# A small helical binder against a DUF2726 domain protein, edit by edit

The target is a DUF2726 domain-containing protein from *Avibacterium paragallinarum*, the bacterium that causes infectious coryza in chickens. The chain used here may be only one domain of it.

Target sequence: MNHSEQRLFQKLKMSFPDYYIFPQIPFSCIATPKQYNQKLFWKINQKRVDFLLCNQQLEALLIIELDGPIHKSKKQSDKERDKFFKCIGLNTLRIDVEALKALDLETLKKQVWEKIKN

The binder is a 71-residue miniprotein with a loop at its start, followed by helices.

Starting binder sequence: MPKKVNLLGHDFKALEKAFEAFIDAFKGTKYEKELKKIFKEFMDEVKKDPSIKKSPKKFLEFADKMQKVVS

This is the structural model for those sequences.
């Protein structure tokens, strides 16, 4: 992981010490072939999410993505991916890398729980 | 009707890839050697007793060991 990703990982571990945090999880570990169409499968079959938050039974609660500098085509691909996972019951929290240093643990907890609920 | 996704509900090959990705995320860190050791020990146990592939208890114990190394 790069430095920014390591910082977010440590903040997640401190905020959720009784939960599992999986970095760099392949999409194939989260979604099955029956949950894609063929076109979407080609887009996501070699991709990974930055972080997956799981409870103590390894149920997936939230995808967490650390967003670097963004251009228009990347934003559209991100929207399509997030919509796909939302359709299988898994929301995505996106955190700007520029906001990471100032992100305190209580704010992170609140953002995570709000995104799980919504 | 959100459907809960569970990592234990996938085949063992997918779970193996998830832990390989975990170790790779810590490549070059002080955690890499211990993570690799724990993973090798678990895979050796599975080789000796394949019923572990269907044991949620054993898999959760292994996942917990991996998380504690990097805590």
């Amino acid at each position: 992981m790069n430095h920014s990703e390591q910082r977010l990982f440590q903040k997640l571990k401190m905020s959720f010490p009784d939960y599992y945090i999986f970095p760099q999880i392949p999409f194939s570990c989260i979604a099955t072939p029956k949950q894609y169409n063929q076109k979407l499968f080609w887009k996501i079959n070699q991709k990974r999410v930055d972080f997956l938050l799981c409870n103590q039974q390894l149920e997936a609660l939230l995808i967490i993505e650390l967003d670097g500098p963004i251009h228009k085509s990347k934003k559209q691909s991100d929207k399509e991916r997030d919509k796909f996972f939302k359709c299988i019951g898994l929301n995505t929290l996106r955190i700007d890398v520029e906001a990471l240093k100032a992100l305190d643990l209580e704010t992170l907890k609140k953002q995570v729980w709000e995104k799980i609920k919504n | 009707m959100p459907k809960k996704v569970n990592l234990l509900g996938h085949d063992f090959k997918a779970l193996e890839k998830a832990f390989e990705a975990f170790i790779d995320a810590f490549k070059g860190t002080k955690y890499e050697k211990e993570l690799k050791k724990i993973f090798k020990e678990f895979m050796d146990e599975v080789k000796k007793d394949p019923s572990i592939k269907k044991s949620p208890k054993k898999f959760l114990e292994f996942a917990d060991k991996m998380q504690k190394v990097v805590s």

The structures and the outcomes below are all computed, not measured: they are likely but unverified predictions from a structural model.

The site on the target is mostly greasy, with polar groups around it. Target Phe22, Pro23, Leu52, Cys54 and Leu58 lie on strands, with Cys29 and Ile30 on a short helix nearby. Target Met1, Phe9 and Lys13 line another side, next to target Tyr20 and Ile21. The binder meets this surface with three segments. Its first loop runs along target Leu58 to Ala60, where binder Val5 and Leu7 form backbone-to-backbone hydrogen bonds. Its first helix covers target Cys29, Phe22, Pro23 and Met1, and its last helix reaches target Tyr20, Lys13 and Phe9.

Each variant is compared with the incumbent, the best design so far, which at the outset is the starting binder.

## Alanine 14 to histidine

Ala14 sits on the binder's first helix, where its small side chain only grazed target Ser28 and Cys29. The histidine variant was a better predicted binder and became the incumbent. His14 made steady contact with both residues, probably because a larger side chain covers surface that alanine leaves open.

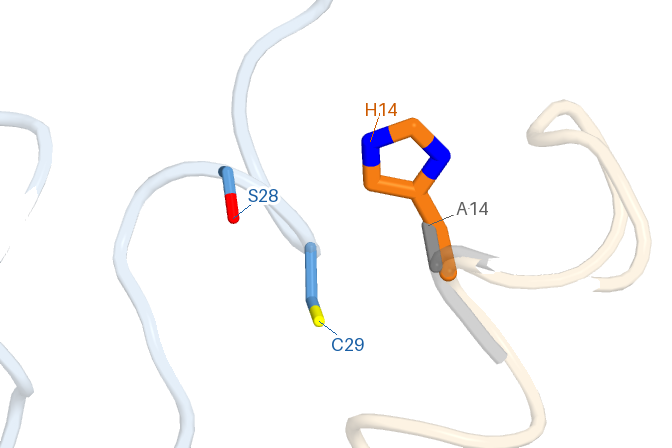
Binder alanine 14 to histidine, with target Ser28 and Cys29. Here and below, any dashes link polar atoms that lie close in one sampled model; the discussion ignores those that don't recur across predictions.

## Valine 5 to tryptophan, leucine 7 to glycine, phenylalanine 22 to glutamine, aspartate 64 to histidine

Four edits came together. In the incumbent, loop residue Val5 touched target Ile30, Ala60 and Ile88, and Leu7 reached into target Phe22, Leu52 and Cys54. Binder Phe22, on the first helix, lay against target Phe22 and Pro23, while Asp64, on the last helix, only brushed target Tyr20.

Predicted binding was far weaker, and the incumbent stayed. Trp5 kept its backbone bond to target Ala60, but Gly7 had no steady contact and Gln22 kept only Pro23. Losing greasy side chains at 7 and 22 probably hurt, though the four effects cannot be separated.

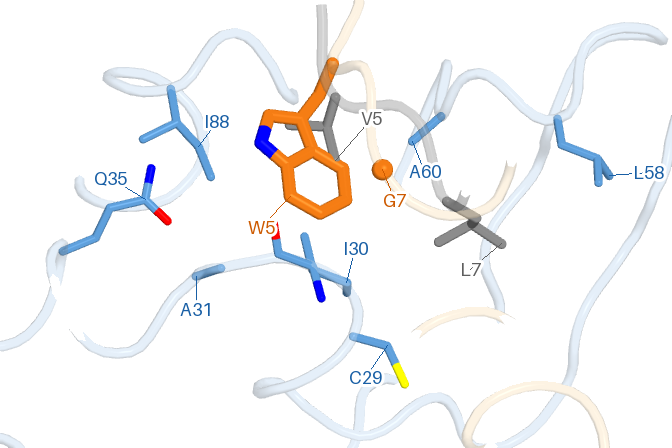
Binder valine 5 to tryptophan and leucine 7 to glycine, with target Cys29, Ile30, Ala31, Gln35, Leu58, Ala60 and Ile88.

## Alanine 21 to asparagine

Ala21 is on the first helix, at the edge of the interface, with only marginal contact to target Pro23, Gln24, Pro26 and Arg48. The calculation put the asparagine variant level with the incumbent, which was kept. Asn21 did find new partners, touching target Pro26 and hydrogen bonding to Arg48. Small contacts disappeared elsewhere, including that of binder Val5 with target Ile88, which may have offset the gain.

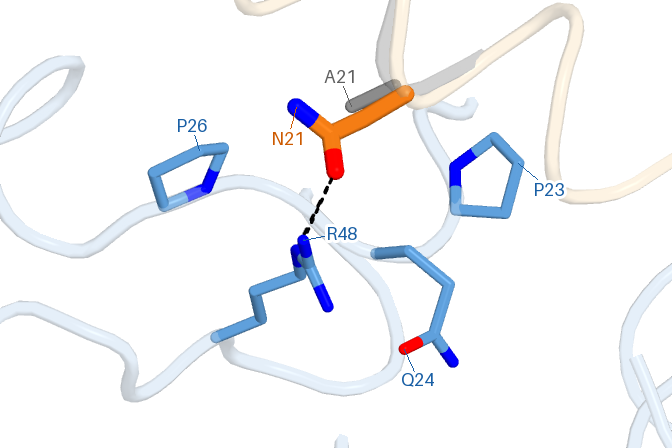
Binder alanine 21 to asparagine, with target Pro23, Gln24, Pro26 and Arg48.

## Valine 5 to tryptophan, alanine 25 to methionine

This variant paired tryptophan at loop position 5 with an edit on the first helix. Val5 had the same contacts as before, including its backbone pairing with target Ala60. Ala25 sat close to target Met1, Pro23 and Gln24, and its backbone hydrogen bonded to that of Met1.

The calculation strongly disfavored the pair, so the incumbent remained. Trp5 spread over target Cys29, Ile30, Leu52, Cys54 and Ala60, and Met25 moved onto target Glu5, Gln6, Pro23 and Phe51. Both backbone-to-backbone bonds were gone. The larger side chains probably did not fit without disturbing that pairing, but which edit cost more is unknown.

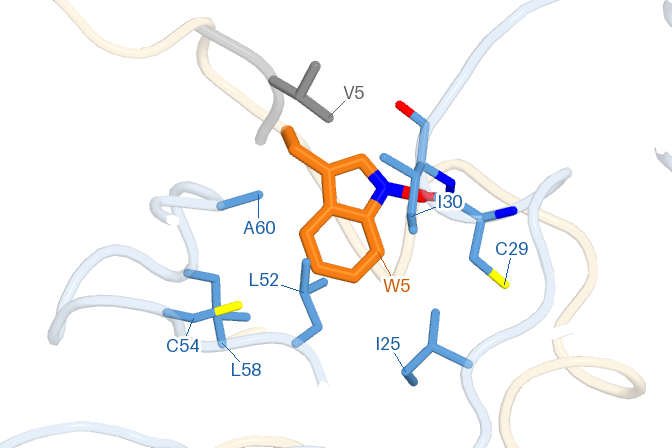
Binder valine 5 to tryptophan, with target Ile25, Cys29, Ile30, Leu52, Cys54, Leu58 and Ala60.

## Alanine 21 to aspartate

Position 21 was edited again, from the same alanine with the same marginal contacts. Aspartate made a far poorer predicted binder, and the incumbent was unchanged. Yet Asp21 touched target Pro26 and formed a salt bridge with target Arg48, which would usually be expected to help. A few contacts vanished elsewhere, such as that of binder Leu7 with target Cys54, but the contacts do not explain so large a drop.

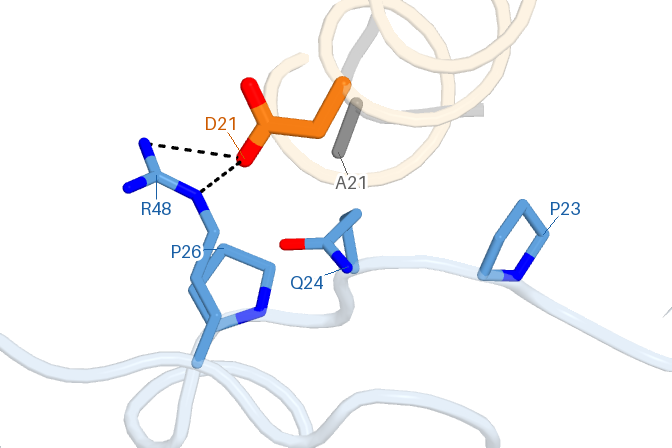
Binder alanine 21 to aspartate, with target Pro23, Gln24, Pro26 and Arg48.

## Leucine 8 to tyrosine, alanine 21 to valine, alanine 25 to phenylalanine, valine 70 to isoleucine

Leu8, in the first loop, rested on target Leu58. Ala21 had its marginal contacts, Ala25 its backbone bond to target Met1, and Val70, near the end of the last helix, lay against target Phe9.

Predicted binding fell a long way, and the incumbent held. Tyr8 hardly met target Leu58, Val21 touched Gln24, and Ile70 kept Phe9. Phe25 reached target Met1, Glu5, Phe9, Pro23 and Phe51, but the backbone bond to Met1 was lost. Crowding by the large ring at position 25 is a plausible cause, though nothing here isolates it.

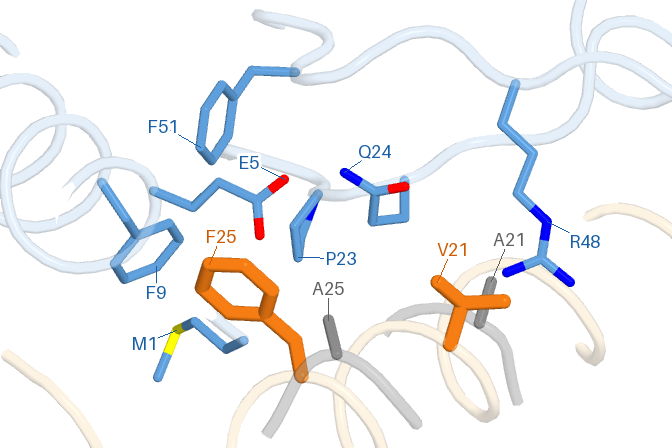
Binder alanine 25 to phenylalanine and alanine 21 to valine, with target Met1, Glu5, Phe9, Pro23, Gln24, Arg48 and Phe51.

## Histidine 10 to phenylalanine, phenylalanine 22 to tyrosine, aspartate 64 to serine, valine 70 to threonine

His10, in the first loop, touched target Cys29 and Thr32, and its side chain hydrogen bonded to the backbone of Cys29 and Ile30. Binder Phe22 covered target Phe22 and Pro23, Asp64 brushed Tyr20, and Val70 met Phe9.

Taken together, the four edits made no real difference to predicted binding, and the incumbent was retained. Phe10 gave up the hydrogen bonds but spread over target Cys29 to Thr32. Tyr22, Ser64 and Thr70 kept their predecessors' contacts. These are mostly like-for-like swaps in size or shape, which probably explains the small net effect, although opposing effects could be hidden within it.

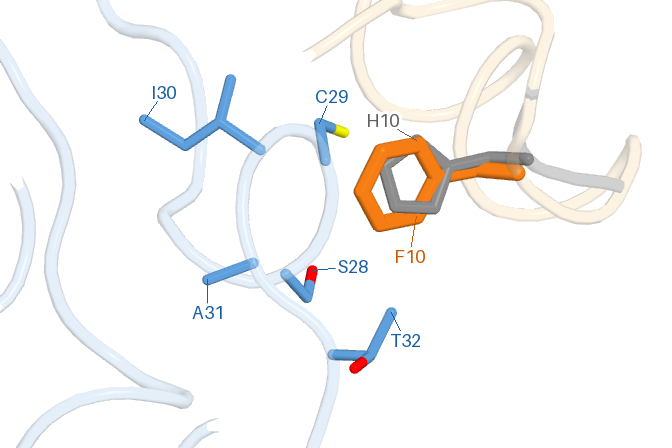
Binder histidine 10 to phenylalanine, with target Ser28, Cys29, Ile30, Ala31 and Thr32.

## Glutamine 67 to leucine

Gln67 is on the last helix. Its side chain hydrogen bonded to target Lys13 and to the backbone of target Ile21, and it also lay against Tyr20 and Ile21. With leucine there, the variant was a far poorer predicted binder, and the incumbent stood. Leu67 kept only Tyr20. Leucine is similar in size but cannot form hydrogen bonds through its side chain, so the polar groups it faces were probably left unsatisfied.

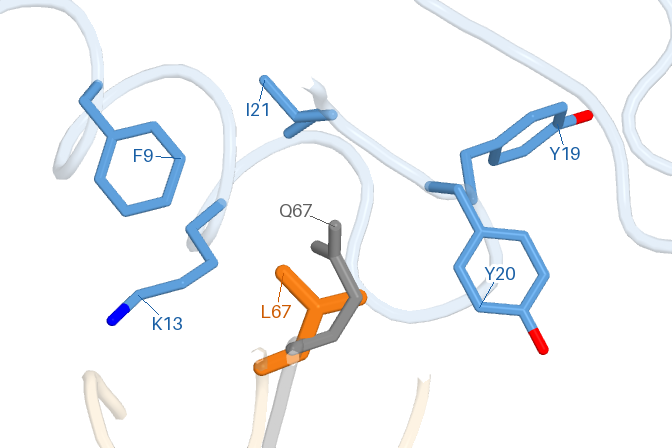
Binder glutamine 67 to leucine, with target Phe9, Lys13, Tyr19, Tyr20 and Ile21.

## Phenylalanine 22 to isoleucine

Binder Phe22 lay on target Phe22 and Pro23, near the middle of the first helix's contact surface. Isoleucine was disfavored by the calculation, though not drastically, and the incumbent was kept. Ile22 still touched both residues and added target Ile25. Since contact was not lost, the likelier cost is the flat aromatic ring itself, which isoleucine cannot replace.

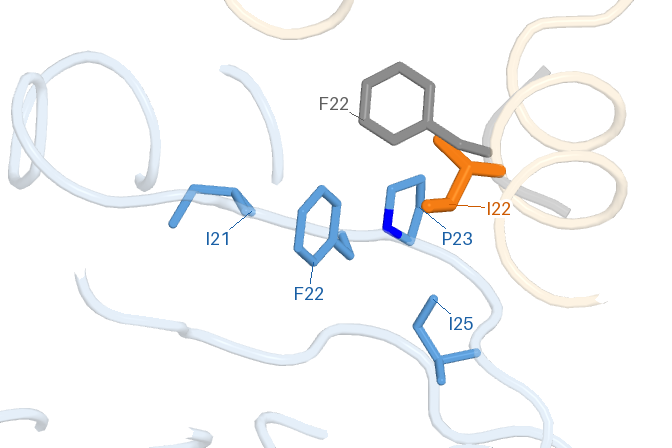
Binder phenylalanine 22 to isoleucine, with target Ile21, Phe22, Pro23 and Ile25.

## Histidine 14 to glutamine, alanine 63 to isoleucine

His14, now part of the incumbent, touched target Ser28 and Cys29. Ala63, on the last helix, met target Tyr20. The double variant ranked about even with the incumbent, which did not change. Gln14 hydrogen bonded to target Ser28, while Ile63 extended from Tyr20 to Phe22 and Leu58. The additional greasy contact brought no net benefit, and the contacts do not show why.

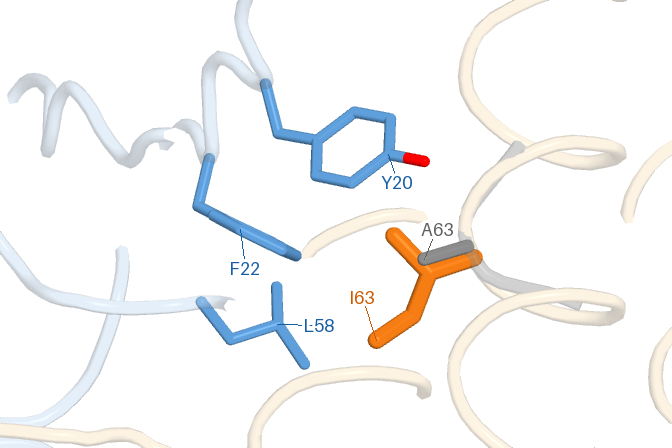
Binder alanine 63 to isoleucine, with target Tyr20, Phe22 and Leu58.

## Proline 2 to isoleucine, asparagine 6 to arginine, phenylalanine 22 to tryptophan, alanine 25 to aspartate

Pro2 touched target Gly89. Asn6 lay by target Glu59, and its side chain hydrogen bonded to the backbone of Gln57. Binder Phe22 and Ala25 had the contacts already described.

The outcome was a much weaker predicted binder, and the incumbent carried on. The model could not place this variant reliably on the target, so there are no new contacts to interpret, and the loss cannot be assigned to any one edit.

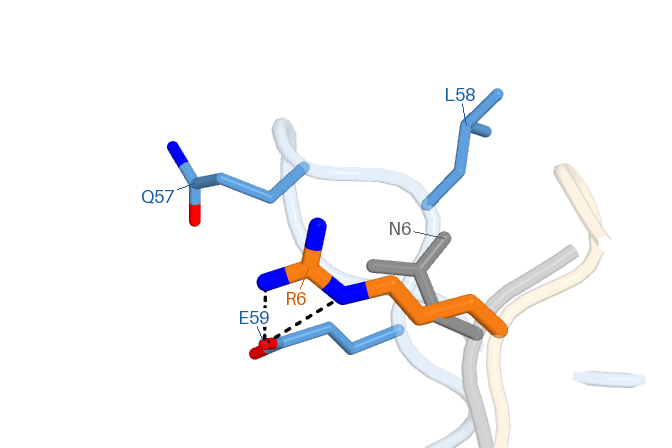
Binder asparagine 6 to arginine, with target Gln57, Leu58 and Glu59.

## Glutamine 67 to isoleucine

Here the same glutamine, with its bonds to target Lys13 and the backbone of Ile21, gave way to a branched greasy side chain. Predicted binding was again far weaker, and the incumbent was not replaced. Ile67 touched only target Tyr20. As with leucine, the probable cause is the loss of a polar side chain where the target offers polar partners.

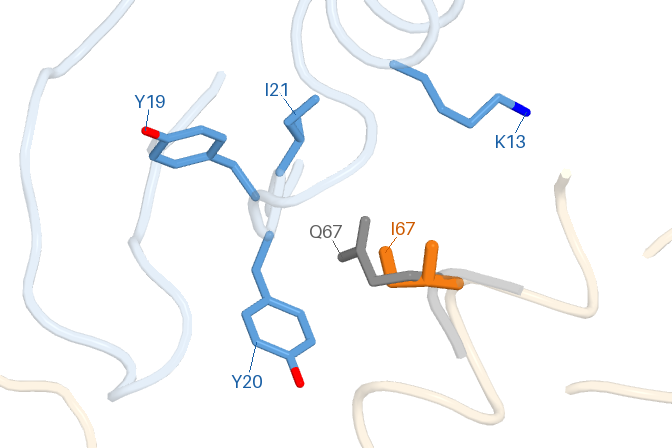
Binder glutamine 67 to isoleucine, with target Lys13, Tyr19, Tyr20 and Ile21.

## Lysine 3 to serine, alanine 18 to valine

Lys3, in the first loop, barely met target Ile88. Ala18, on the first helix, touched target Ile25 and Cys29. The pair was favored by the calculation and became the new incumbent. Ser3 hydrogen bonded through its side chain to the backbone of target Ala60, and Val18 added target Phe22 to its contacts. A larger greasy side chain suits that greasy patch, so Val18 probably helped, but the two edits were not tested apart.

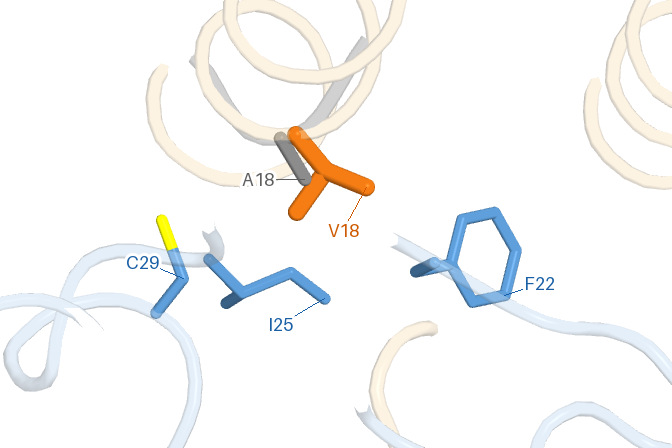
Binder alanine 18 to valine, with target Phe22, Ile25 and Cys29.

## Histidine 10 to methionine, valine 18 to isoleucine, phenylalanine 59 to valine, leucine 60 to arginine

In the new incumbent, His10 touched target Cys29 and hydrogen bonded to its backbone, and Val18 met target Phe22, Ile25 and Cys29. On the last helix, Phe59 had no steady contact, and Leu60 lay on target Tyr20 and Leu58.

Predicted binding grew stronger, and all four edits were carried forward. Met10 moved onto target Ile30, Ile18 held the same three residues, and Val59 still touched nothing steadily. The side chain of Arg60 hydrogen bonded to the backbone of target Gln56. The likely gain is better greasy cover at 10 and 18 plus a polar link at 60, in shares that cannot be determined.

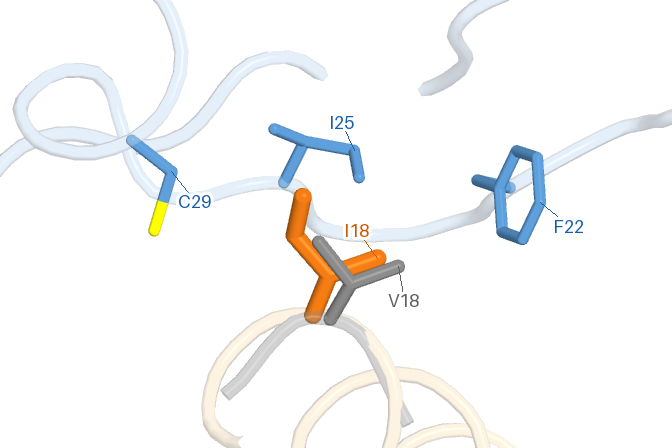
Binder valine 18 to isoleucine, with target Phe22, Ile25 and Cys29.

## Aspartate 64 to glutamate

By this stage Asp64 touched target Tyr20 and hydrogen bonded to it. Lengthening the side chain to glutamate left predicted binding essentially unchanged, and the incumbent stayed in place. Glu64 still touched Tyr20 but lost the hydrogen bond, which suggests that this bond contributes little.

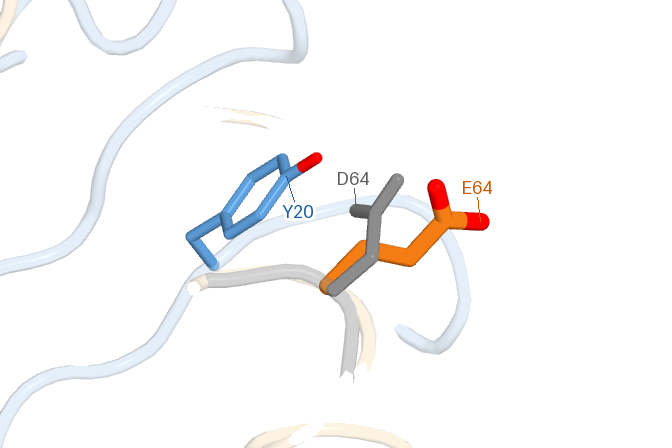
Binder aspartate 64 to glutamate, with target Tyr20.

## Alanine 21 to glutamate

Ala21 still had only faint contact with target Pro23, Gln24, Pro26 and Arg48. The glutamate variant was on a par with the incumbent, which was kept. Glu21 formed a salt bridge with target Arg48, hydrogen bonded to Gln24 and touched Pro26. These added contacts brought no predicted advantage; at an exposed edge, such polar gains may be largely cancelled by the loss of water.

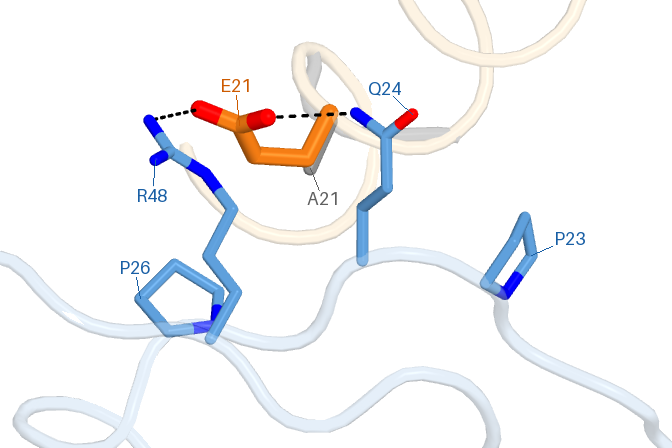
Binder alanine 21 to glutamate, with target Pro23, Gln24, Pro26 and Arg48.

## Leucine 7 to histidine, leucine 8 to tyrosine, methionine 10 to isoleucine, phenylalanine 26 to methionine

Leu7 touched target Phe22 and Leu58 and kept its backbone pairing with Leu58. Leu8 rested on Leu58, Met10 on Ile30, and binder Phe26, on the first helix, on target Met1 and Phe9.

The calculation disfavored this variant heavily, and the incumbent survived. The binder shifted on the target. His7 barely met Ile30 and Ala31, Tyr8 had no steady contact, and Ile10 took over target Phe22 and Leu58. Met26 kept Met1 and Phe9, but Ser3 lost its contacts. Replacing two greasy loop residues with more polar ones probably loosened the loop's hold, though the edits remain entangled.

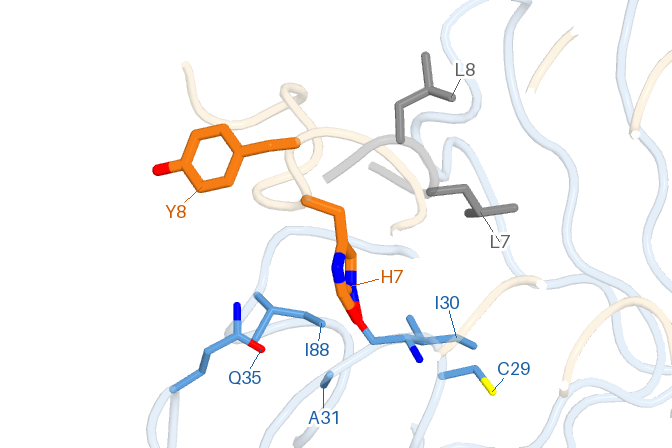
Binder leucine 7 to histidine and leucine 8 to tyrosine, with the old binder laid onto the new pose and target Cys29, Ile30, Ala31, Gln35 and Ile88.

## Phenylalanine 22 to asparagine

Binder Phe22 was again lying on target Phe22 and Pro23. Asparagine made a far poorer predicted binder, so the incumbent stayed. Asn22 kept Pro23 but lost target Phe22. A small polar side chain is probably a bad match for this greasy, aromatic spot.

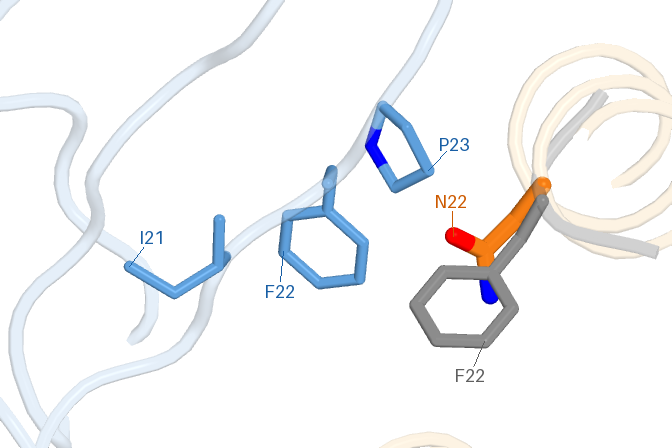
Binder phenylalanine 22 to asparagine, with target Ile21, Phe22 and Pro23.

## The best design

The overall best is the incumbent that gained Met10, Ile18, Val59 and Arg60, on top of His14 and Ser3. It is predicted to bind far better than the starting binder.

Final binder sequence: MPSKVNLLGMDFKHLEKIFEAFIDAFKGTKYEKELKKIFKEFMDEVKKDPSIKKSPKKVREFADKMQKVVS

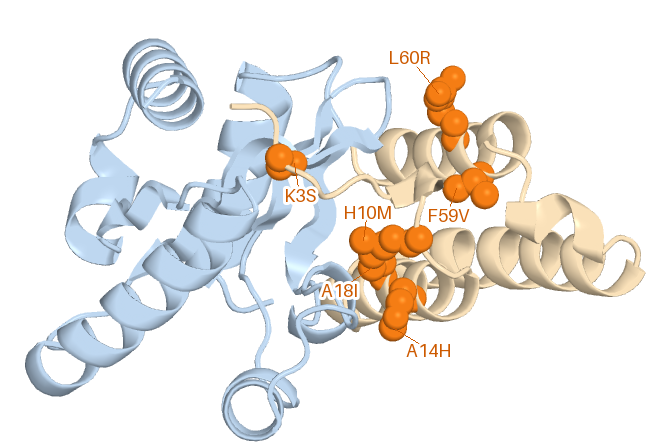
The whole final complex, with the target in pale blue, the binder in pale orange and the side chains that differ from the start as orange spheres.

## What this target wants from a binder

The predictions favor a greasy first helix. Position 22 should be aromatic: phenylalanine was best, tyrosine was tolerated within a neutral group, and isoleucine and asparagine each lost ground on their own. Position 18 appears to want a branched greasy side chain against target Phe22, Ile25 and Cys29, although valine and isoleucine both arrived with other edits. Position 14 gains from a side chain longer than alanine. Histidine did this alone, and glutamine held level alongside another edit.

On the last helix, glutamine 67 is the clearest polar requirement. It serves target Lys13 and the backbone of Ile21, and both greasy replacements were heavily penalized. Arginine 60, reaching the backbone of target Gln56, belongs to a successful group but was never tested alone. Position 64 looks forgiving, since glutamate made no difference.

In the first loop, it seems wise to keep Val5, Leu7 and Leu8, and with them the backbone pairing to target Leu58 and Ala60. Every variant that changed them did much worse, but always with several edits at once. Serine 3 and methionine 10 fit the best design, with the same caution. The same goes for alanine 25 beside target Met1: methionine, phenylalanine and aspartate all appeared in variants that fell far behind.

Position 21 is a warning against counting contacts. Asparagine and glutamate engaged target Arg48 without benefit, and aspartate did so at a large predicted cost. The predictions favor leaving alanine there and putting the effort into greasy cover by the first helix and the polar link at position 67.